# Reading the interface of a minibinder against dipeptidyl-peptidase I

The starting design was a 65-residue, three-helix minibinder that lay against Micromonospora sp. dipeptidyl-peptidase I mainly through its N-terminal loop and first two helices.

Target sequence: MAGQLTIISGYSWAGDPSMMKAWLTTAPLTTCFTIYEDFRHYTGGVYKHRWGGLDGGHCVCVVGYSDHEQAWLCKNQWATGWGQVPRFGNEDVQPYLERGYFKIGYGECGIDATMWKVDGFSRIYTQ

Starting binder: MVKLYPEEALEVLDEIDKLLENFPFKGGSAEEFKKDMDKMMEKFVEILKAAAEGKSIDELKKIVA

Structure prediction before any mutation:
Amino acid sequence: MAGQLTIISGYSWAGDPSMMKAWLTTAPLTTCFTIYEDFRHYTGGVYKHRWGGLDGGHCVCVVGYSDHEQAWLCKNQWATGWGQVPRFGNEDVQPYLERGYFKIGYGECGIDATMWKVDGFSRIYTQ
Amino acid sequence: MVKLYPEEALEVLDEIDKLLENFPFKGGSAEEFKKDMDKMMEKFVEILKAAAEGKSIDELKKIVA
Repeated sequence: MAGQLTIISGYSWAGDPSMMKAWLTTAPLTTCFTIYEDFRHYTGGVYKHRWGGLDGGHCVCVVGYSDHEQAWLCKNQWATGWGQVPRFGNEDVQPYLERGYFKIGYGECGIDATMWKVDGFSRIYTQ
Repeated sequence: MVKLYPEEALEVLDEIDKLLENFPFKGGSAEEFKKDMDKMMEKFVEILKAAAEGKSIDELKKIVA
């Protein structure tokens, strides 16, 4: 690596939730999905679209899932006042968790139609 | 299942996703929404390819501009 800065060295995608879950055991993923009006009013729990029209598209990190809740756990990058601190039954996962997380049902809004995994990530910071 | 990932992994994905946070959607019909969504997805993949080729964050921003 002769002084070149790189953010990632590659990427892969999956269209199968079983593969997405397998990947999540070793890496976070990213996905893009449909925003409906009711998503803006999310305050907690597992989001499922119930009312309102199309309100845009958006990309987020996927950091976990629960088959019990039938939901993905996602990290949004909107303002700190949006979303919630994830309520985990296991406090040893993220002891400094901030707001900005949400849970969304499997299959909702295209969330799991395609997910991407990046490889070889690094943030180069020579000053 | 929730894993504790290296901070760098989450930071990189956040920066990539933020590049598209202001992608314009015209709104209105489902047909226009689909066109905009397809364009956003094209830009997303273009960003991933450029990052893998060694482009800097500043260079990636030009893809969205």

The N-terminal loop paired with the backbone of target Y65. Helix 1 crossed target P28, T30 and C61, with salt bridges to target K75 and R123 on either side. Helix 2 laid mostly hydrophobic side chains along target T34, C32, W116 and I8.

All structures and binding changes were computed by a model, not measured. Each candidate was made from the best design so far, called the reference, and compared with it. Residues belong to the binder unless marked as the target's.

1. F33->H/F44->M gave a better predicted binder. On helix 2, H33 kept the phenylalanine's contacts with target T34, L54 and G56 and added a hydrogen bond to that threonine, which plausibly suited a polar ring. M44 stayed against target T30, C59 and W116 but left target C32. Neither swap was tested alone, and both entered the reference.

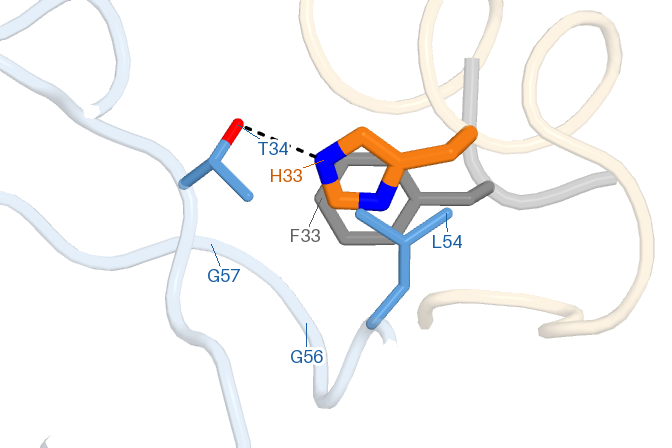
F33->H beside target T34, L54 and G56, with the old side chain gray, the new one orange and target residues blue. Throughout, dashed lines are the polar contacts of just the one model drawn; some don't hold up in repeat predictions, and the text doesn't count them.

2. M1->I/I16->L/L60->W was predicted to impair binding. I1 preserved the backbone pairing with target Y65 but lost the longer methionine's reach to target L24 and T25. L16 grazed target V118 and W60 met target T6, apparently without compensating.

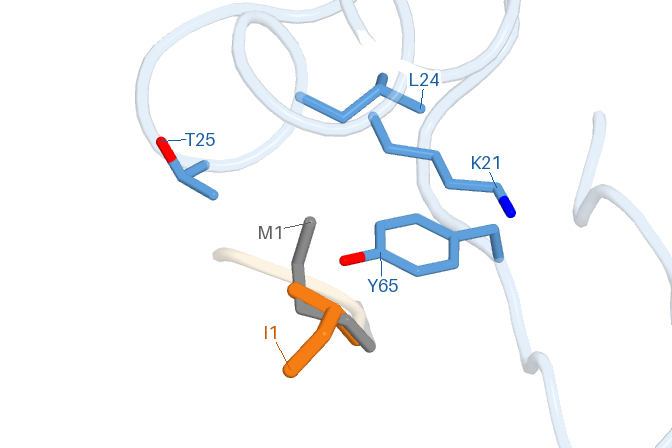
M1->I near target L24, T25 and Y65.

3. L13->Y/L48->K/I57->L was far inferior by the score. L13 had nestled among target P28, L29, T30, C61 and V118; tyrosine lost target L29 and T30. K48 left target Y11 and W116 for target I7, L57 reached target L5 and T126, and the binder shifted. Placing polar groups at two hydrophobic sites was a likely cause.

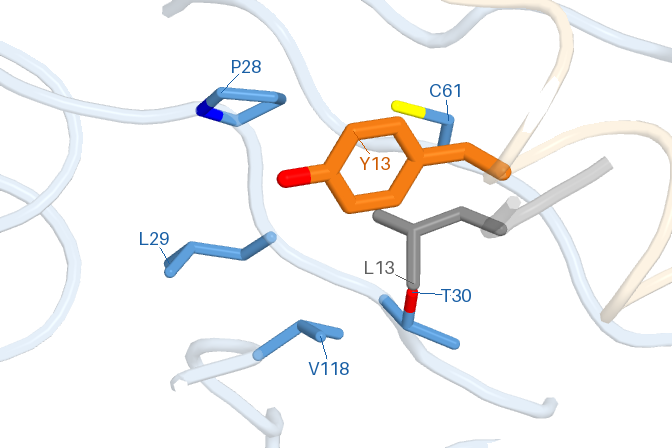
L13->Y among target P28, L29, T30, C61 and V118.

4. F23->Y/H33->F/M44->I made a much poorer predicted binder. Restoring F33 removed the hydrogen bond to target T34 and the contact with target G56. Branched I44 traded target T30 and C59 for target C32. These losses seemingly outweighed a new backbone hydrogen bond between Y23 and target G57.

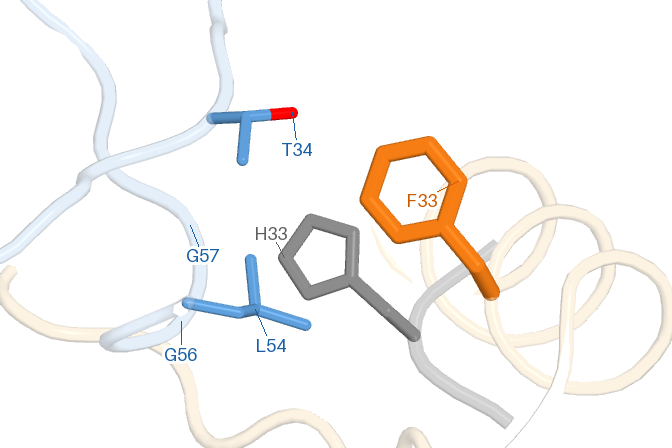
H33->F beside target T34, L54 and G56.

5. D17->N/M40->L left predicted binding about the same. N17 kept the hydrogen bond to target T30, though not the one to the target C61 backbone, suggesting that the charge was dispensable. L40 held the methionine's contacts except target H58. Neither swap was carried forward.

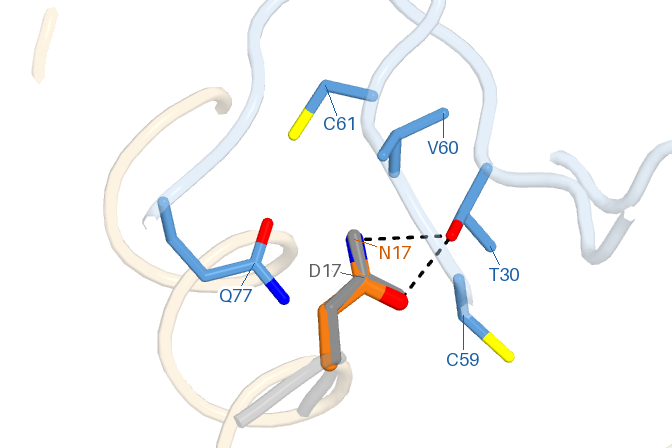
D17->N near target T30, C59, V60 and C61.

6. L13->E/F25->K/E59->D was predicted to impair binding severely. E13 only skimmed target P28 and C61, K25 lost the phenylalanine's seat on target G56 and G57, and the binder moved. Position 59 made no lasting contact before or after. Charged groups are costly to strip of water, which probably made them poor replacements here.

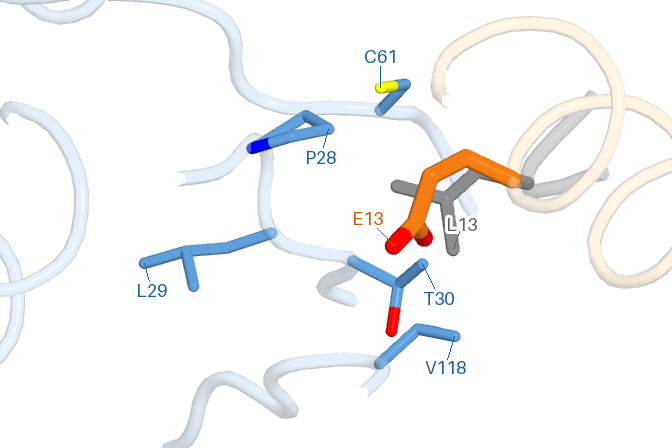
L13->E among target P28, T30, C61 and V118.

7. M1->L/K49->W/A52->N produced a far poorer predicted binder. L1 and N52 lost their positions' contacts, including target Y65 and I8 respectively. Whereas K49 had rested on target Y11, W49 hydrogen-bonded to the backbone of target D119. The binder sat differently altogether, so no single swap could be blamed.

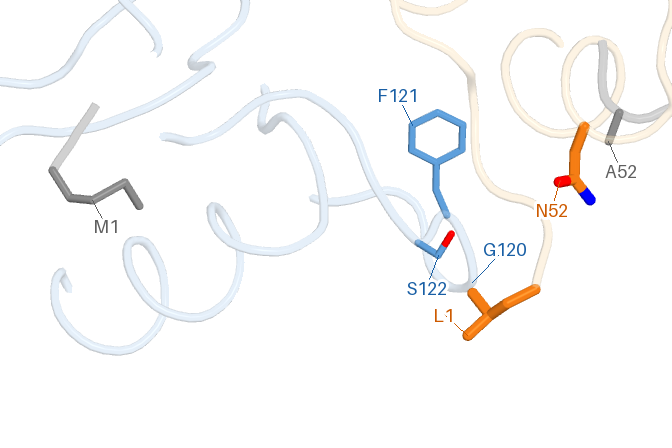
M1->L/A52->N with target G120, F121 and S122, the old binder overlaid on the new pose.

8. D14->Q/D17->N/A51->M was predicted to improve binding. Q14 gave up the salt bridge to target K75, while N17 still hydrogen-bonded to target T30. M51 extended to target T6 and formed a backbone hydrogen bond with target I8, and E15 gained a salt bridge to target R123. A closer fit along the strand beside M51 may have helped, although that swap was not isolated. This candidate became the reference.

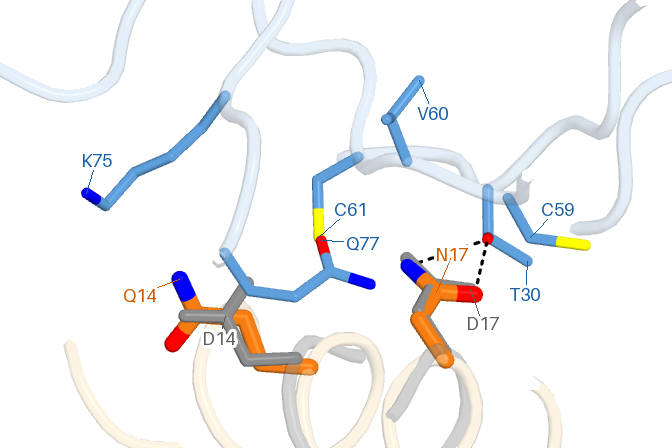
D14->Q/D17->N near target T30, C59, C61 and K75.

9. M40->L/M41->K was level with the reference by the score. L40 lost target G57 and H58, and K41 lost target C32 but still lay against target W116, perhaps through the hydrocarbon stem of lysine. The reference stood.

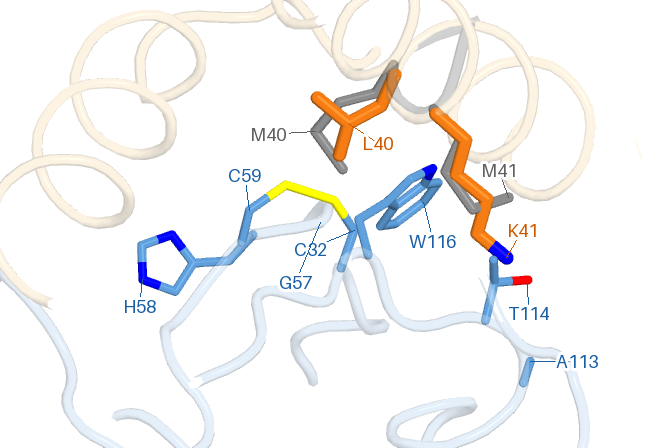
M40->L/M41->K beside target C32, C59 and W116.

10. E8->V/L13->F yielded a poorer predicted binder. F13 retained all the leucine's partners and added target K117, while V8 kept target F121 and added target R123. The contacts did not explain the decline, though the ring may have fitted less comfortably.

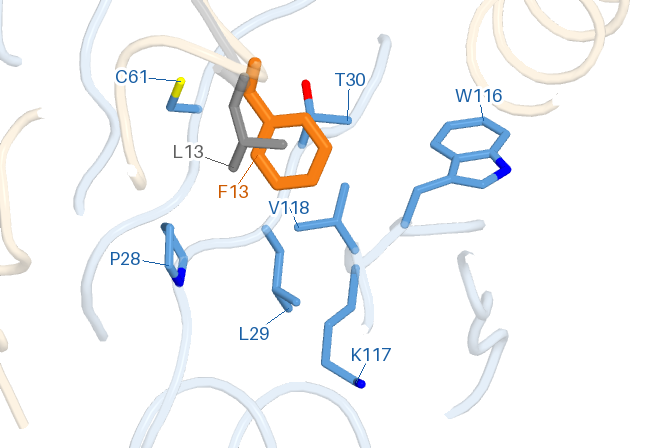
L13->F among target P28, T30, C61, K117 and V118.

11. E8->Y/V12->Q/M41->W was inferior by the score. Y8 and W41 found no new partners despite their bulk. Q12 left target T6 and hydrogen-bonded to the backbone of target Q4. E11 and E15 both lost their salt bridges to target R123, a possible source of the penalty.

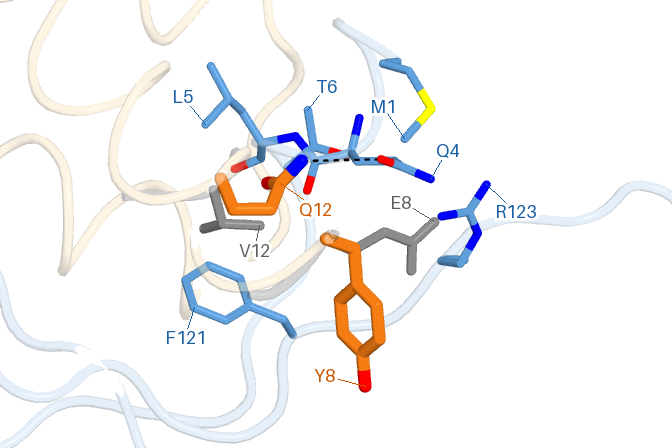
E8->Y/V12->Q near target Q4, T6, F121 and R123.

12. L13->Q/F25->R/M40->Y was predicted to impair binding greatly. The new residues hydrogen-bonded to the target backbone at P28, D55 and G57 respectively. However, Q13 lost target V118, Y40 lost target C32 and H58, and N17 no longer bonded to target T30, which Q13 now engaged. New hydrogen bonds apparently could not replace hydrophobic fit.

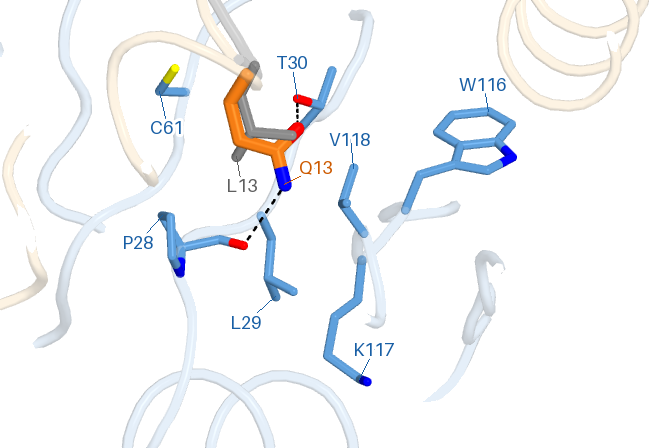
L13->Q among target P28, T30, C61 and V118.

13. Y5->E/E8->L/P24->K gave a comparable predicted binder. E5 abandoned the tyrosine's broad footprint, including hydrogen bonds to the backbone of target L24 and V63, and M1 let go of target Y65. L8 stayed on target F121, K24 remained off the interface, and E21 gained a hydrogen bond to target Q77. Either the N-terminal contacts mattered little or gains elsewhere offset them. The swaps were not kept.

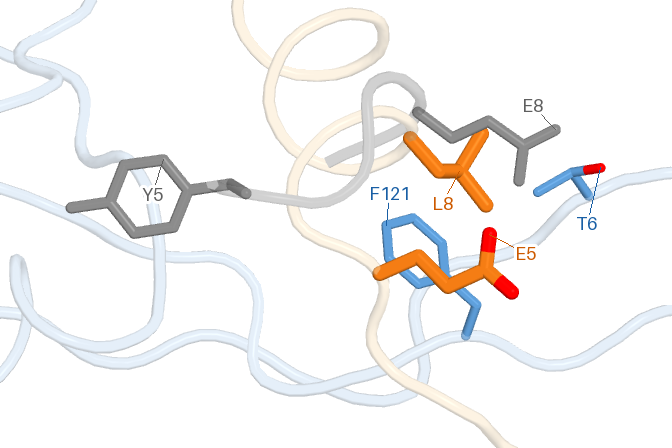
Y5->E/E8->L with target T6 and F121, the old binder overlaid on the new pose.

14. K18->R/M41->K made little difference to predicted binding. R18 only brushed target Q77, as lysine had. K41 again kept target W116 without target C32, suggesting a tolerant position. The reference was unchanged.

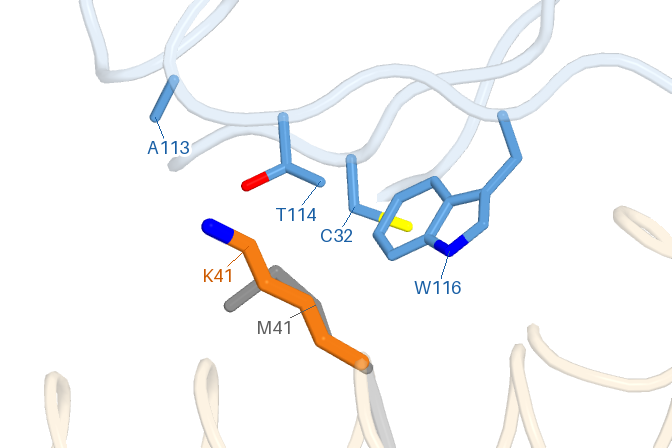
M41->K beside target C32 and W116.

15. N17->H/G54->V was a poorer predicted binder. H17 preserved the hydrogen bond to target T30 and spread to target C61 and Q77, while V54 settled against target I7. Elsewhere, A9 lost target F121 and L48 lost target I8, so the added bulk may have disturbed the seating of the helices.

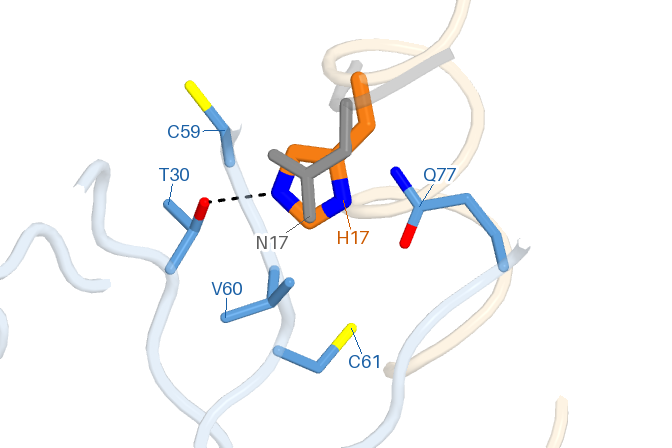
N17->H near target T30, C59, C61 and Q77.

16. E8->Q/I16->W proved far inferior by the score. Q8 touched target F121 as before. I16 had scarcely reached target V118, but W16 pressed against both it and target T30. L13 and M44 lost that threonine, and M44 also lost target C59, suggesting that the large indole crowded out its neighbours.

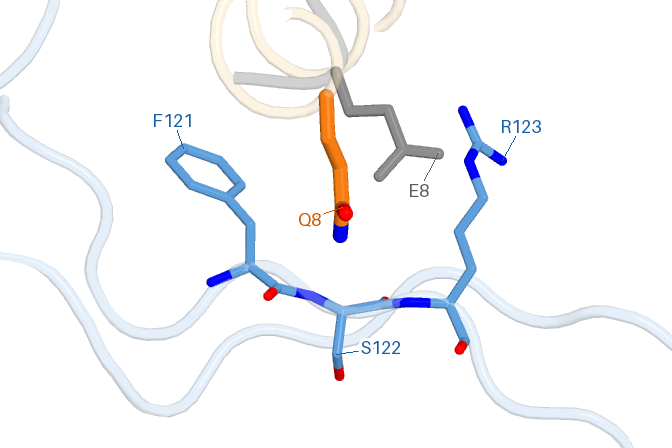
E8->Q beside target F121, S122 and R123.

17. Q14->E/M41->K left predicted binding essentially unchanged. E14 restored the salt bridge to target K75, and K41 remained on target W116, although V45 lost it. The salt bridge seemed to offer little net benefit, consistent with candidate 8. Neither swap was adopted.

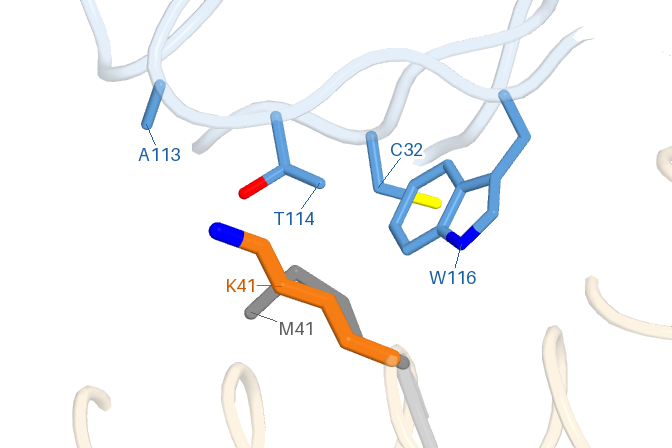
M41->K with target C32, A113, T114 and W116.

18. L10->E/V12->L was predicted to impair binding. L10 had lain firmly against target P28 and C61, whereas E10 made only glancing contact, probably because a carboxylate suited this nonpolar patch poorly. L12 exchanged target T6 for target V118, and M1 lost its backbone bond to target Y65, either of which may have contributed.

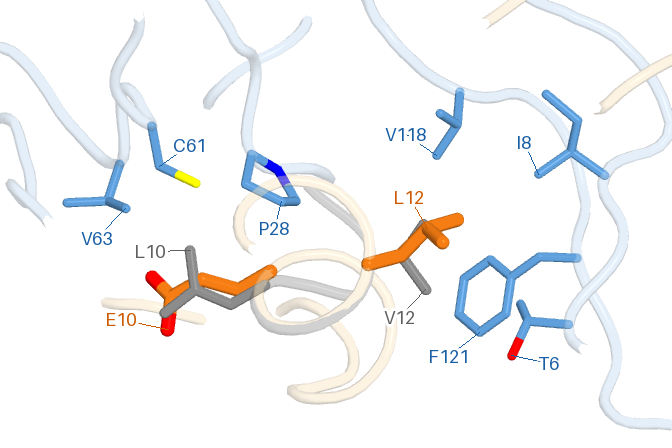
L10->E/V12->L near target P28, C61, V118 and F121.

19. F25->M/H33->Q/M51->A resulted in a much poorer predicted binder. M25 still covered target G56 and G57, but Q33 retained only target L54, losing the hydrogen bond to target T34. A51 lost target T6 and the backbone bond to target I8. Undoing contacts gained in candidates 1 and 8 together was the likely cause.

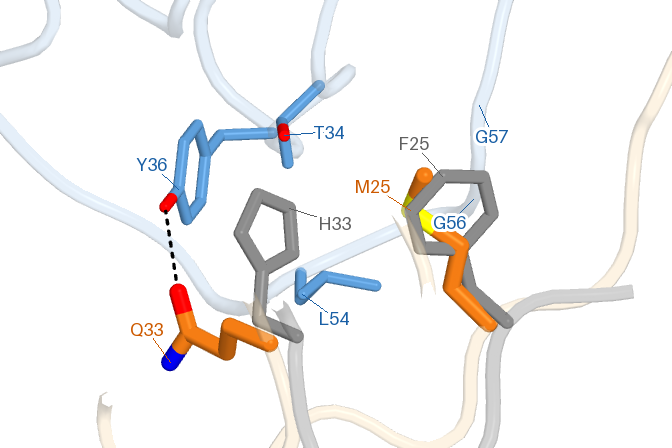
F25->M/H33->Q with target T34, L54, G56 and G57, the old binder overlaid on the new pose.

The best design overall was candidate 8, which carried D14->Q/D17->N/F33->H/F44->M/A51->M and was a far better predicted binder than the start.

Final binder: MVKLYPEEALEVLQEINKLLENFPFKGGSAEEHKKDMDKMMEKMVEILKAMAEGKSIDELKKIVA

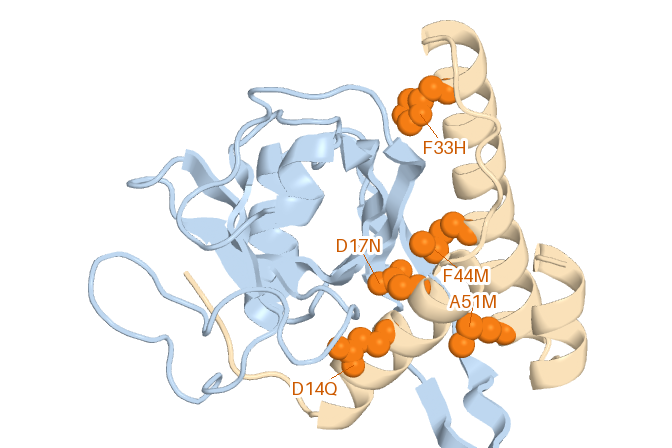
The final complex, with the target pale blue, the binder pale orange and side chains that differ from the start as orange spheres.

Because swaps always came in groups, the preferences of single positions remained inferences. On helix 1, the predictions favored leucine at 10 and 13 against the nonpolar surface around target P28 and C61; every candidate with an aromatic, polar or charged residue at 13 fell behind. They also favored a compact hydrogen-bonding residue, asparagine or aspartate, at 17 facing target T30, and phenylalanine at loop position 25 over target G56 and G57.

On helix 2, they favored histidine at 33 for target T34, flexible methionine at 44 between target T30, C59 and W116, leucine at 48 against target Y11 and W116, and methionine at 51 along target T6 and I8. Leucine at 40, lysine at 41 and either glutamine or glutamate at 14 were tolerated. The predictions argued against charge at 10, 13, 25 or 48, extra bulk at 16 or 17, and new hydrogen bonds bought at the expense of hydrophobic packing.